# Nanobody mutations at the interface with a Brassica TFIIS/CRSP70 domain protein

The target is the transcription elongation factor TFIIS/CRSP70 N-terminal sub-type domain-containing protein from Brassica.

Target sequence: MKSWGFYHSSNPKPPERINKRRKNKMKDLIDAAIKSTRSPSGVDRCVDLLIRLKSLSLSVKDILYFSKSIFKLETLRRHRNPKIREVSQSLFTSLLKTLYSQ

Starting nanobody, numbered sequentially along the chain: QVQLQESGGGLVQAGGSLRLSCAVSGSIFSLLDHGWYRQAPGKQREFVASISDGGSTNYRDSVKGRFTISRDNAKNTVYLQMNSLKPEDTAVYYCNAYRNLPGLGNYLLEYWGQGTQVTVSS

Predicted starting complex, target first:
């Protein structure tokens, strides 16, 4: 019985392991971004962490899974620092765009 | 892409039973709340039952004790067991999957099936 075709560019990755690593990376980034907002010296780190979080291109599944943690970041869209406001608004715009593309 | 497909509807005598199923495609089934709604001709769609991602259930008063909602996360399927059916239960039944996201502009992530007809004859 032939149950598979050619493996040209689809070397299967175990979904469970990839998902666990991705989930841990996202949780760590969100937690670090929240903590970095607690001091004025954390501005550059917060901006960097938000850019990294956006670069992960969160899926609808990621947004649902991390919704509580993402909600904690929502207030950054109104942060007194304009760089944090700009990057956080960009992040949340991308999250909404992902949801609306469903 | 999430799609919902109802099945199990049909014609049944009053006092009889039917079991509706809602198959949900995609990988986010377990992260959503699910429900059943119904719409009779000339009436507004009305709530029947819901089940949260944690298993908590709610029912319309008129179906309590007669209808049971359940979910099977391994099969990505929601069920509605309908017992002691009455002619007033006649309607198109729709399954629904949803999640409200307050931190994202109060966006409501929401999916609906196409419906399955339930007809209860006297």

All structures and binding effects described here, however plausible, are computed predictions rather than measurements.

## CDR1 and CDR3 around target L64 and L99

Trial 1 combines L31->K in CDR1 with Y107->S in CDR3, and predicted affinity decreases sharply. In the starting design, binder L31 rests against target K61, L64 and Y65, while binder Y107 lies on target L99 and Y100 and hydrogen-bonds to the L99 backbone. The variant cannot be placed reliably. Either a new charge beside target K61 or the loss of the aromatic ring could be responsible.

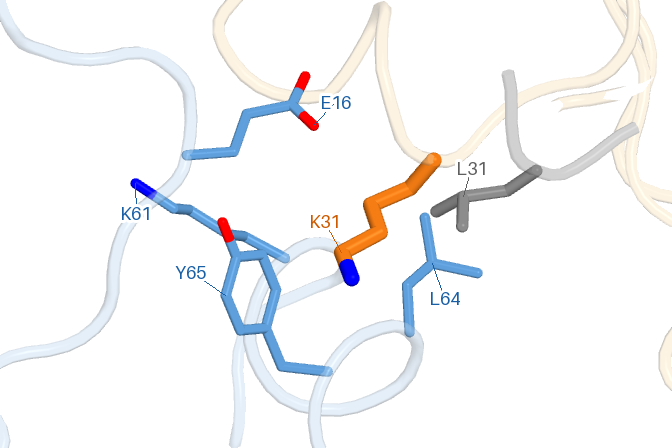
L31->K near target E16, K61, L64 and Y65, with the old side chain gray, the new one orange and target residues blue. These views use one predicted model apiece and draw its polar contacts as dashes; the text follows the consensus of the predictions, so the two can differ.

Trial 2, P102->I, is disfavored by the calculation. The proline only grazes target F71, and the variant has no dependable binding position, so contacts explain little. Proline may help by restricting the shape of CDR3.

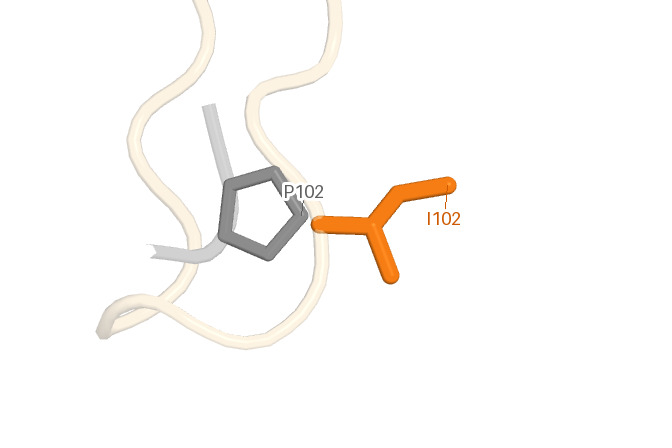
P102->I laid onto the earlier pose, with no target residue close enough to be drawn.

In trial 3, L32->Y is predicted to be very harmful. Binder L32 meets target L64 in a nonpolar contact, whereas the tyrosine variant yields no trustworthy complex. A larger ring with a polar tip may fit this spot poorly.

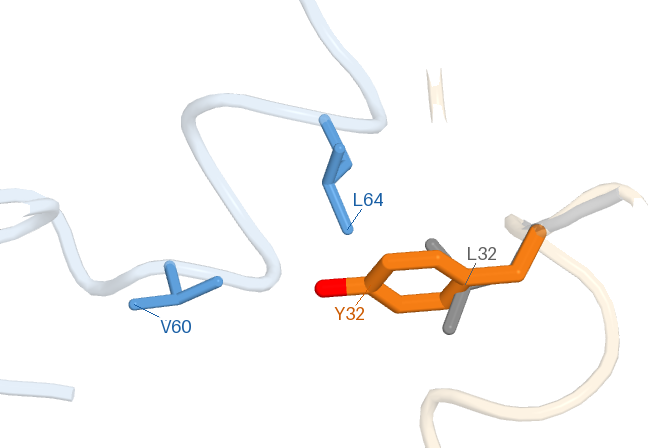
L32->Y laid onto the earlier pose, beside target V60 and L64.

Trial 4 pairs I28->L with L101->F, and predicted affinity increases. Binder L28 keeps the isoleucine's partners, target K61 and L64. Binder F101 retains target L64 and L99 and also reaches I63 and S67. Nearby, binder Y107 gains target L96, while binder L104 loses target L99. The ring plausibly fills this largely nonpolar surface better, although neither mutation is tested alone. Both enter the working design.

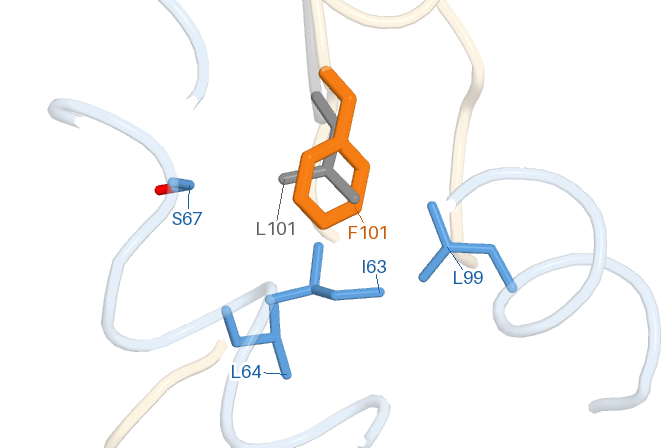
L101->F among target I63, L64, S67 and L99.

With L31->R in trial 5, predicted affinity decreases. The leucine touches target K61 and L64; the arginine touches L64 and Y65 and brings its positive charge close to target K23. Binder P102 also loses contact with target F71. Charge repulsion is a reasonable explanation, consistent with the earlier lysine variant.

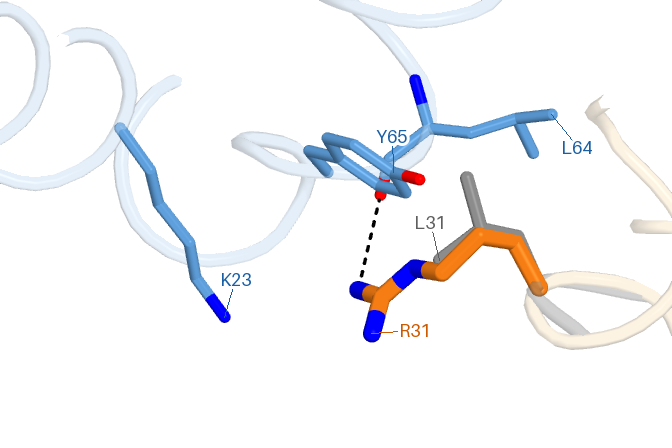
L31->R near target K23, L64 and Y65, with the old binder laid onto the new pose.

## CDR3 and the surface around target F71 and F92

Trial 6 introduces F101->Y and L104->F, a pair the calculation strongly disfavors. Binder residue 101 leaves target I63, L64 and L99, lying instead against S67 and F71 with a hydrogen bond to the F71 backbone. Binder residue 104 keeps target F92 and L96 but loses L95, and binder Y107 loses its hold on target L99 and Y100. New contacts from binder L28, L108 and L109 apparently cannot make up for the disrupted packing.

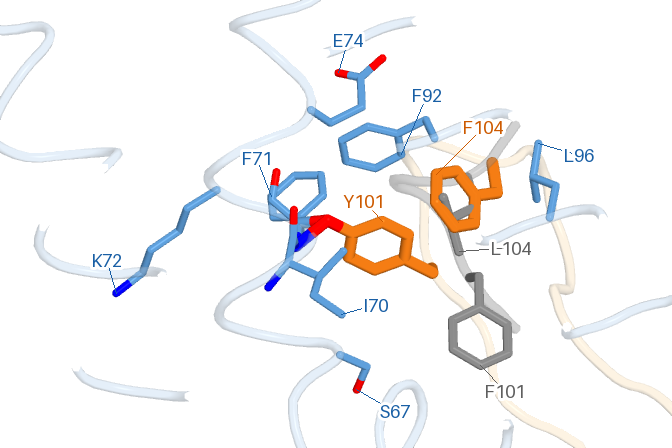
F101->Y and L104->F with target S67, I70, F71, K72, E74, F92 and L96.

P102->F, in trial 7, is predicted to be harmful. The proline sits against target F71, but the larger phenylalanine hardly reaches it, and the binder shifts. Binder F101 gains target F71 and binder L108 gains a backbone hydrogen bond to target Y100. The cost probably comes from binder L104 leaving target F92 and L95, and binder Y107 losing its hydrogen bond.

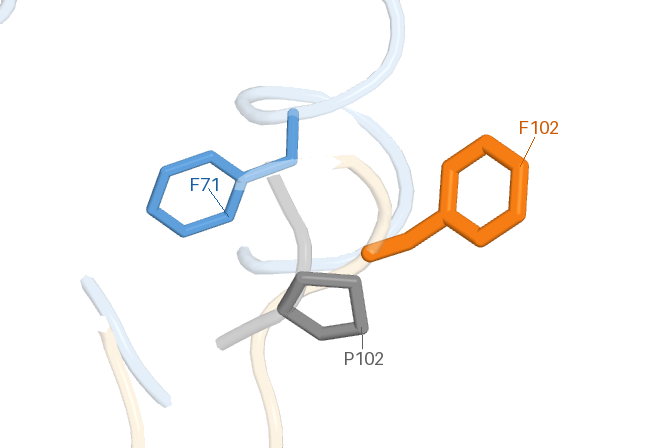
P102->F beside target F71.

Trial 8 makes R99->D, and predicted affinity decreases greatly. Binder R99 lies against target L64, possibly through the nonpolar stem of its long side chain. Aspartate shortens that stem and reverses the charge, but without a reliable model of the complex the cause remains uncertain.

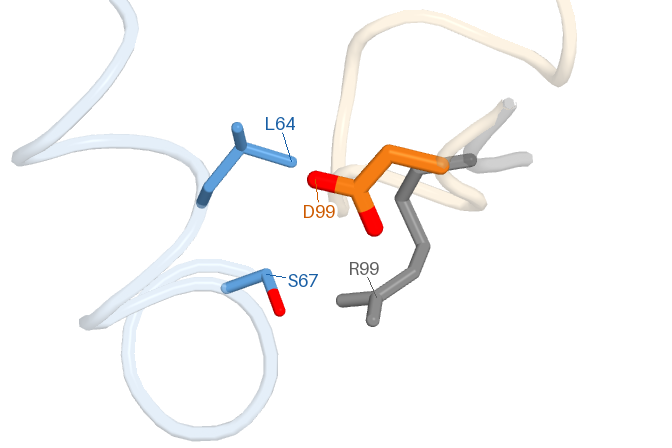
R99->D laid onto the earlier pose, near target L64 and S67.

In trial 9, G103->F is favored by the calculation. Glycine only skims target F71, E74 and F92. Phenylalanine settles against all of them as well as S67 and I70, and a backbone hydrogen bond forms with target R77. Binder F101 gives up target S67 and binder P102 gives up target F71, but covering this partly aromatic patch appears to outweigh those losses. F103 joins the working design.

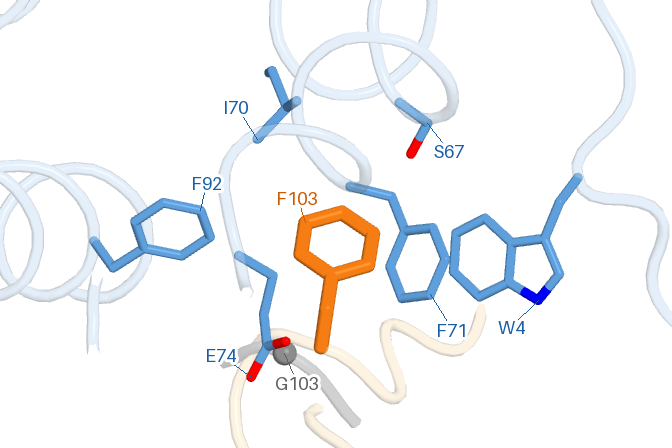
G103->F with target W4, S67, I70, F71, E74 and F92.

Trial 10, Y107->F, is predicted to be harmless but brings no gain. The binder shifts and the hydrogen bond to the target L99 backbone disappears, yet the ring still covers target L96, L99 and Y100. This suggests that the ring matters more than its hydroxyl. The working design keeps Y107.

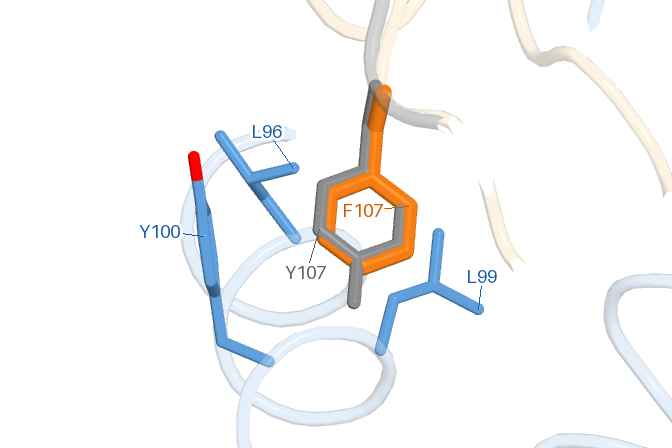
Y107->F beside target L96, L99 and Y100.

Trial 11 combines S27->A with F103->W and leaves predicted affinity about the same. Binder A27 makes fuller contact with target K61 than serine does. Binder W103 keeps target S67, I70, F71 and F92 but loses E74 and the hydrogen bond to R77. The patch seems to accept a larger aromatic ring, though the two mutations could offset each other. Neither is retained.

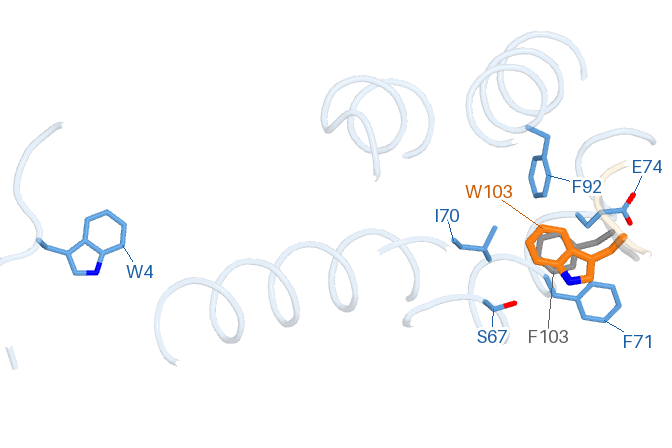
F103->W with target W4, S67, I70, F71, E74 and F92.

N100->H and G105->N, made together in trial 12, are predicted to be helpful. Binder residue 100 has no stable target contact before or after, while N105 reaches target L96, where glycine had no steady partner. The binder also shifts. The benefit may come from the added contact, an altered loop shape or both, and cannot be assigned to one mutation. Both pass into the working design.

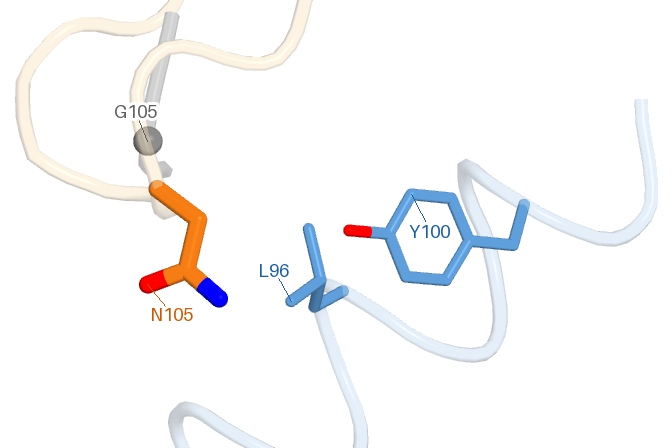
G105->N near target L96 and Y100.

## Side chains along the target helix bearing L64 and S67

In trial 13, L32->N decreases predicted affinity sharply. Asparagine scarcely meets target L64, on which the leucine rests, and binder L31 loses target K61. New hydrogen bonds, from binder S27 to target K61 and from binder R99 to target S67, do not compensate. Together with the tyrosine result, this suggests that position 32 needs both leucine's size and its nonpolar character.

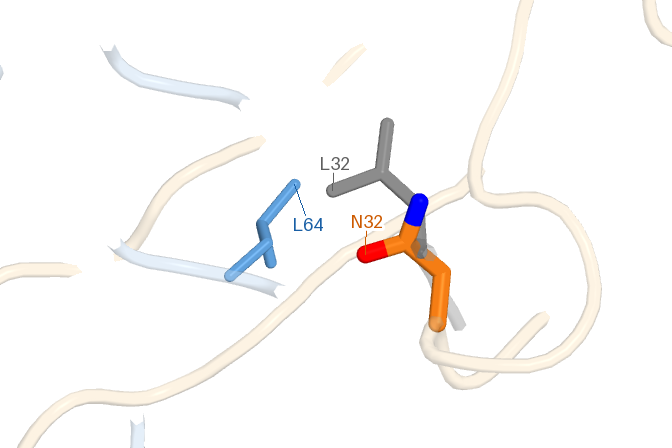
L32->N beside target L64.

Trial 14 applies R99->L and L104->Y to the binder, and the calculation strongly disfavors the result. In the working design, R99 contacts target L64, and L104 nestles against target F92, L95 and L96. The variant has no reliable placement, so contacts cannot separate the two effects. As in trial 6, an aromatic residue at 104 accompanies a large loss, which may mean that this site suits a smaller aliphatic side chain.

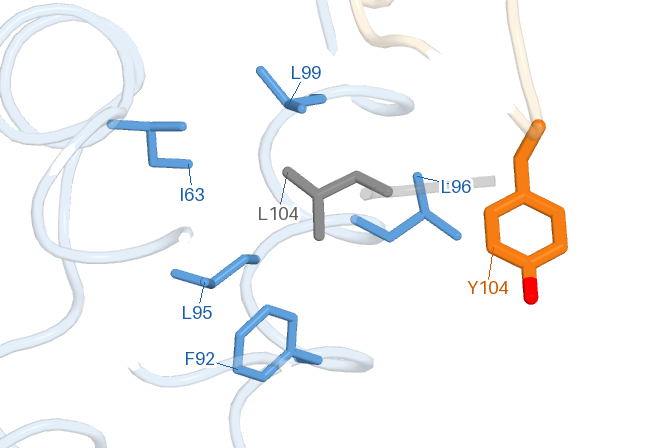
L104->Y laid onto the earlier pose, among target I63, F92, L95, L96 and L99.

With L28->F and F103->I in trial 15, predicted affinity decreases. Binder F28 adds target V60 to the existing K61 and L64 contacts. Binder F103 covers target S67, I70 and F71 in the working design, whereas I103 touches F71 and E74. Binder F101 also gains target F71. Poorer coverage by the branched isoleucine is a plausible cause, but the added bulk at 28 may contribute.

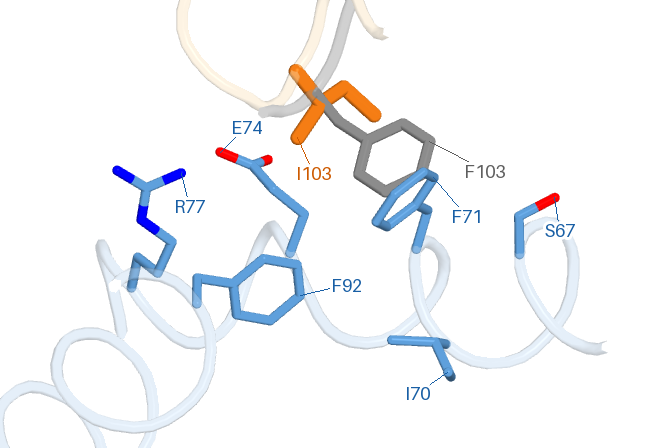
F103->I with target S67, I70, F71, E74, R77 and F92.

Trial 16, R99->A with Y111->Q, is predicted to be very harmful. Alanine all but loses the arginine's contact with target L64. Binder residue 111 stays peripheral, brushing target Q102 before and W4 after. The binder shifts, and despite some new CDR3 contacts, its F103 loses target S67 and I70 and its L104 loses target F92. Every variant lacking R99 fares much worse, suggesting that the arginine helps position the loop, although only the aspartate is tested alone.

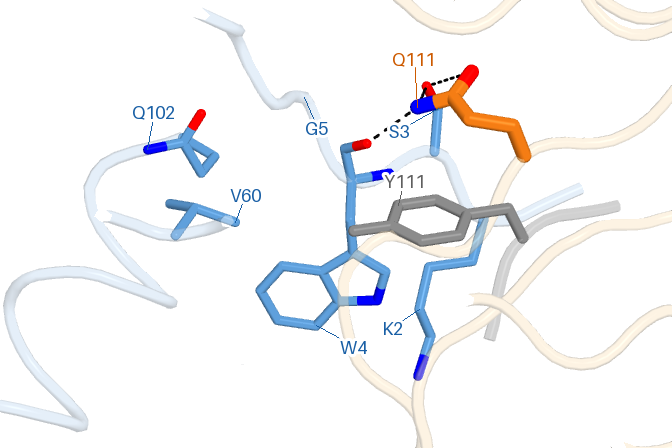
Y111->Q with target K2, S3, W4, G5, V60 and Q102.

Trial 17 brings in F101->N and F103->T, which the calculation disfavors. Binder residue 101 trades target I63, L64 and L99 for contact with F71 and a hydrogen bond to E74. Binder T103 hydrogen-bonds to the target F71 backbone in place of the ring's packing. In the shifted complex, binder R99 gains hydrogen bonds too, but L104 loses target F92 and L95, and N105 loses target L96. The polar interactions seem a poor exchange for buried nonpolar surface.

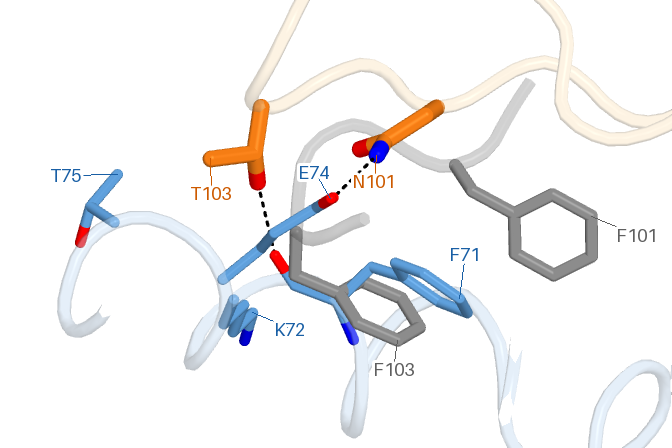
F101->N and F103->T near target F71, K72, E74 and T75, with the old binder laid onto the new pose.

F101->Y alone, in trial 18, decreases predicted affinity. Tyrosine keeps target I63, L64 and L99 and adds hydrogen bonds to the I63 backbone and to S67. However, the binder shifts and its F103 loses target S67. Accommodating the hydroxyl may cost more, in lost hydration and disturbed packing, than the new bonds return.

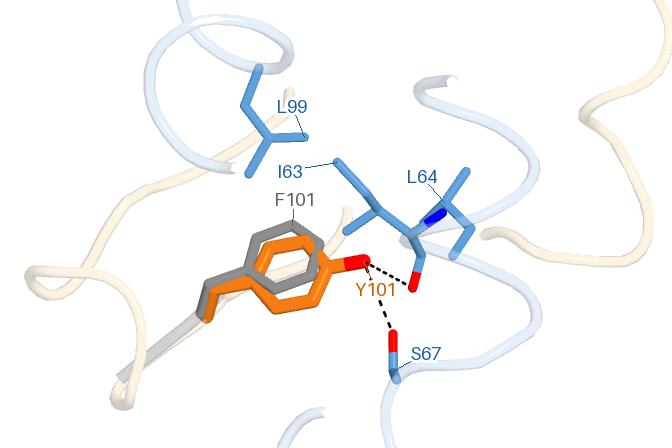
F101->Y among target I63, L64, S67 and L99.

In trial 19, F101->I with N105->L is predicted to be harmful. Binder I101 keeps target L99 but no longer reaches I63 or L64, while L105 touches target L96 as asparagine does. The binder shifts, and its L104 gains target L99. The shorter reach at 101 is the likelier cause, though the pairing leaves this unproven.

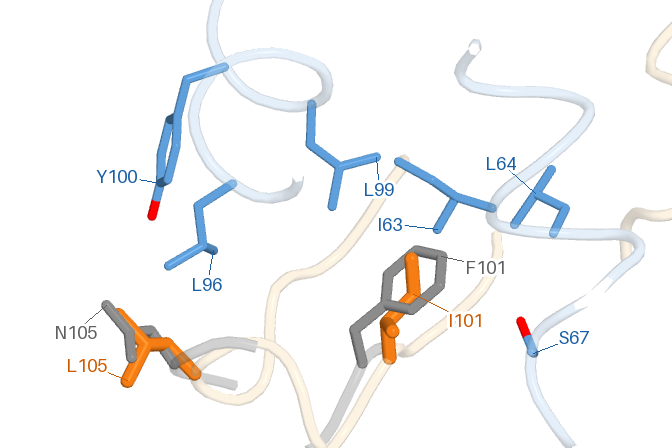
F101->I and N105->L with target I63, L64, S67, L96, L99 and Y100.

## The interface as a whole

The best design is the working design from trial 12, carrying I28->L, N100->H, L101->F, G103->F and G105->N. Its predicted affinity is far higher than that of the starting nanobody, and its interface is modelled with confidence.

Final sequence: QVQLQESGGGLVQAGGSLRLSCAVSGSLFSLLDHGWYRQAPGKQREFVASISDGGSTNYRDSVKGRFTISRDNAKNTVYLQMNSLKPEDTAVYYCNAYRHFPFLNNYLLEYWGQGTQVTVSS

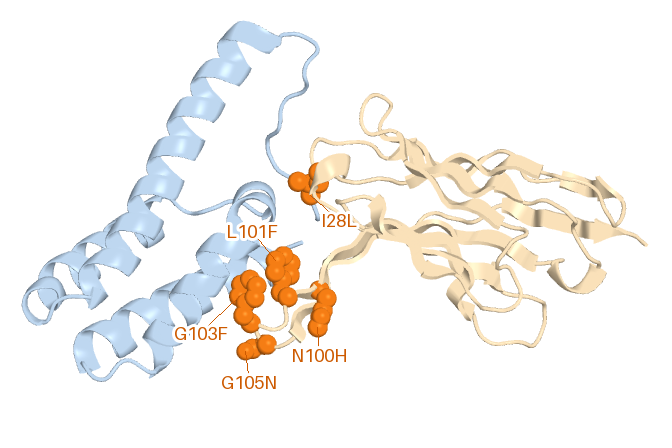
The final complex, with the target pale blue, the binder pale orange and side chains that differ from the start as orange spheres.

The predictions favor a binder that covers this mostly helical surface with closely fitted nonpolar side chains. Target L64 is the hub, contacted by binder L28, L31, L32, R99, F101 and L109. In CDR1, leucine suits positions 28, 31 and 32. In CDR3, the calculation favors phenylalanine at 101, bridging target I63, L64 and L99, and an aromatic ring at 103 over target S67, I70 and F71. Phenylalanine at 103 is the only gain traced to a single mutation.

The predictions also support keeping binder R99 and P102, along with L104 against target F92, L95 and L96. Either tyrosine or phenylalanine serves at 107, against target L99 and Y100. Binder H100 and N105 are supported only as a pair.

The calculation disfavors positive charge at binder position 31, a bulky or polar residue at 32, a hydroxyl on the ring at 101, and the tested replacements of R99 and P102. Paired mutations argue more tentatively against aromatic residues at 104 and smaller side chains at 101, 103 or 107. Overall, the predictions favor preserving nonpolar packing over adding hydrogen bonds that displace it.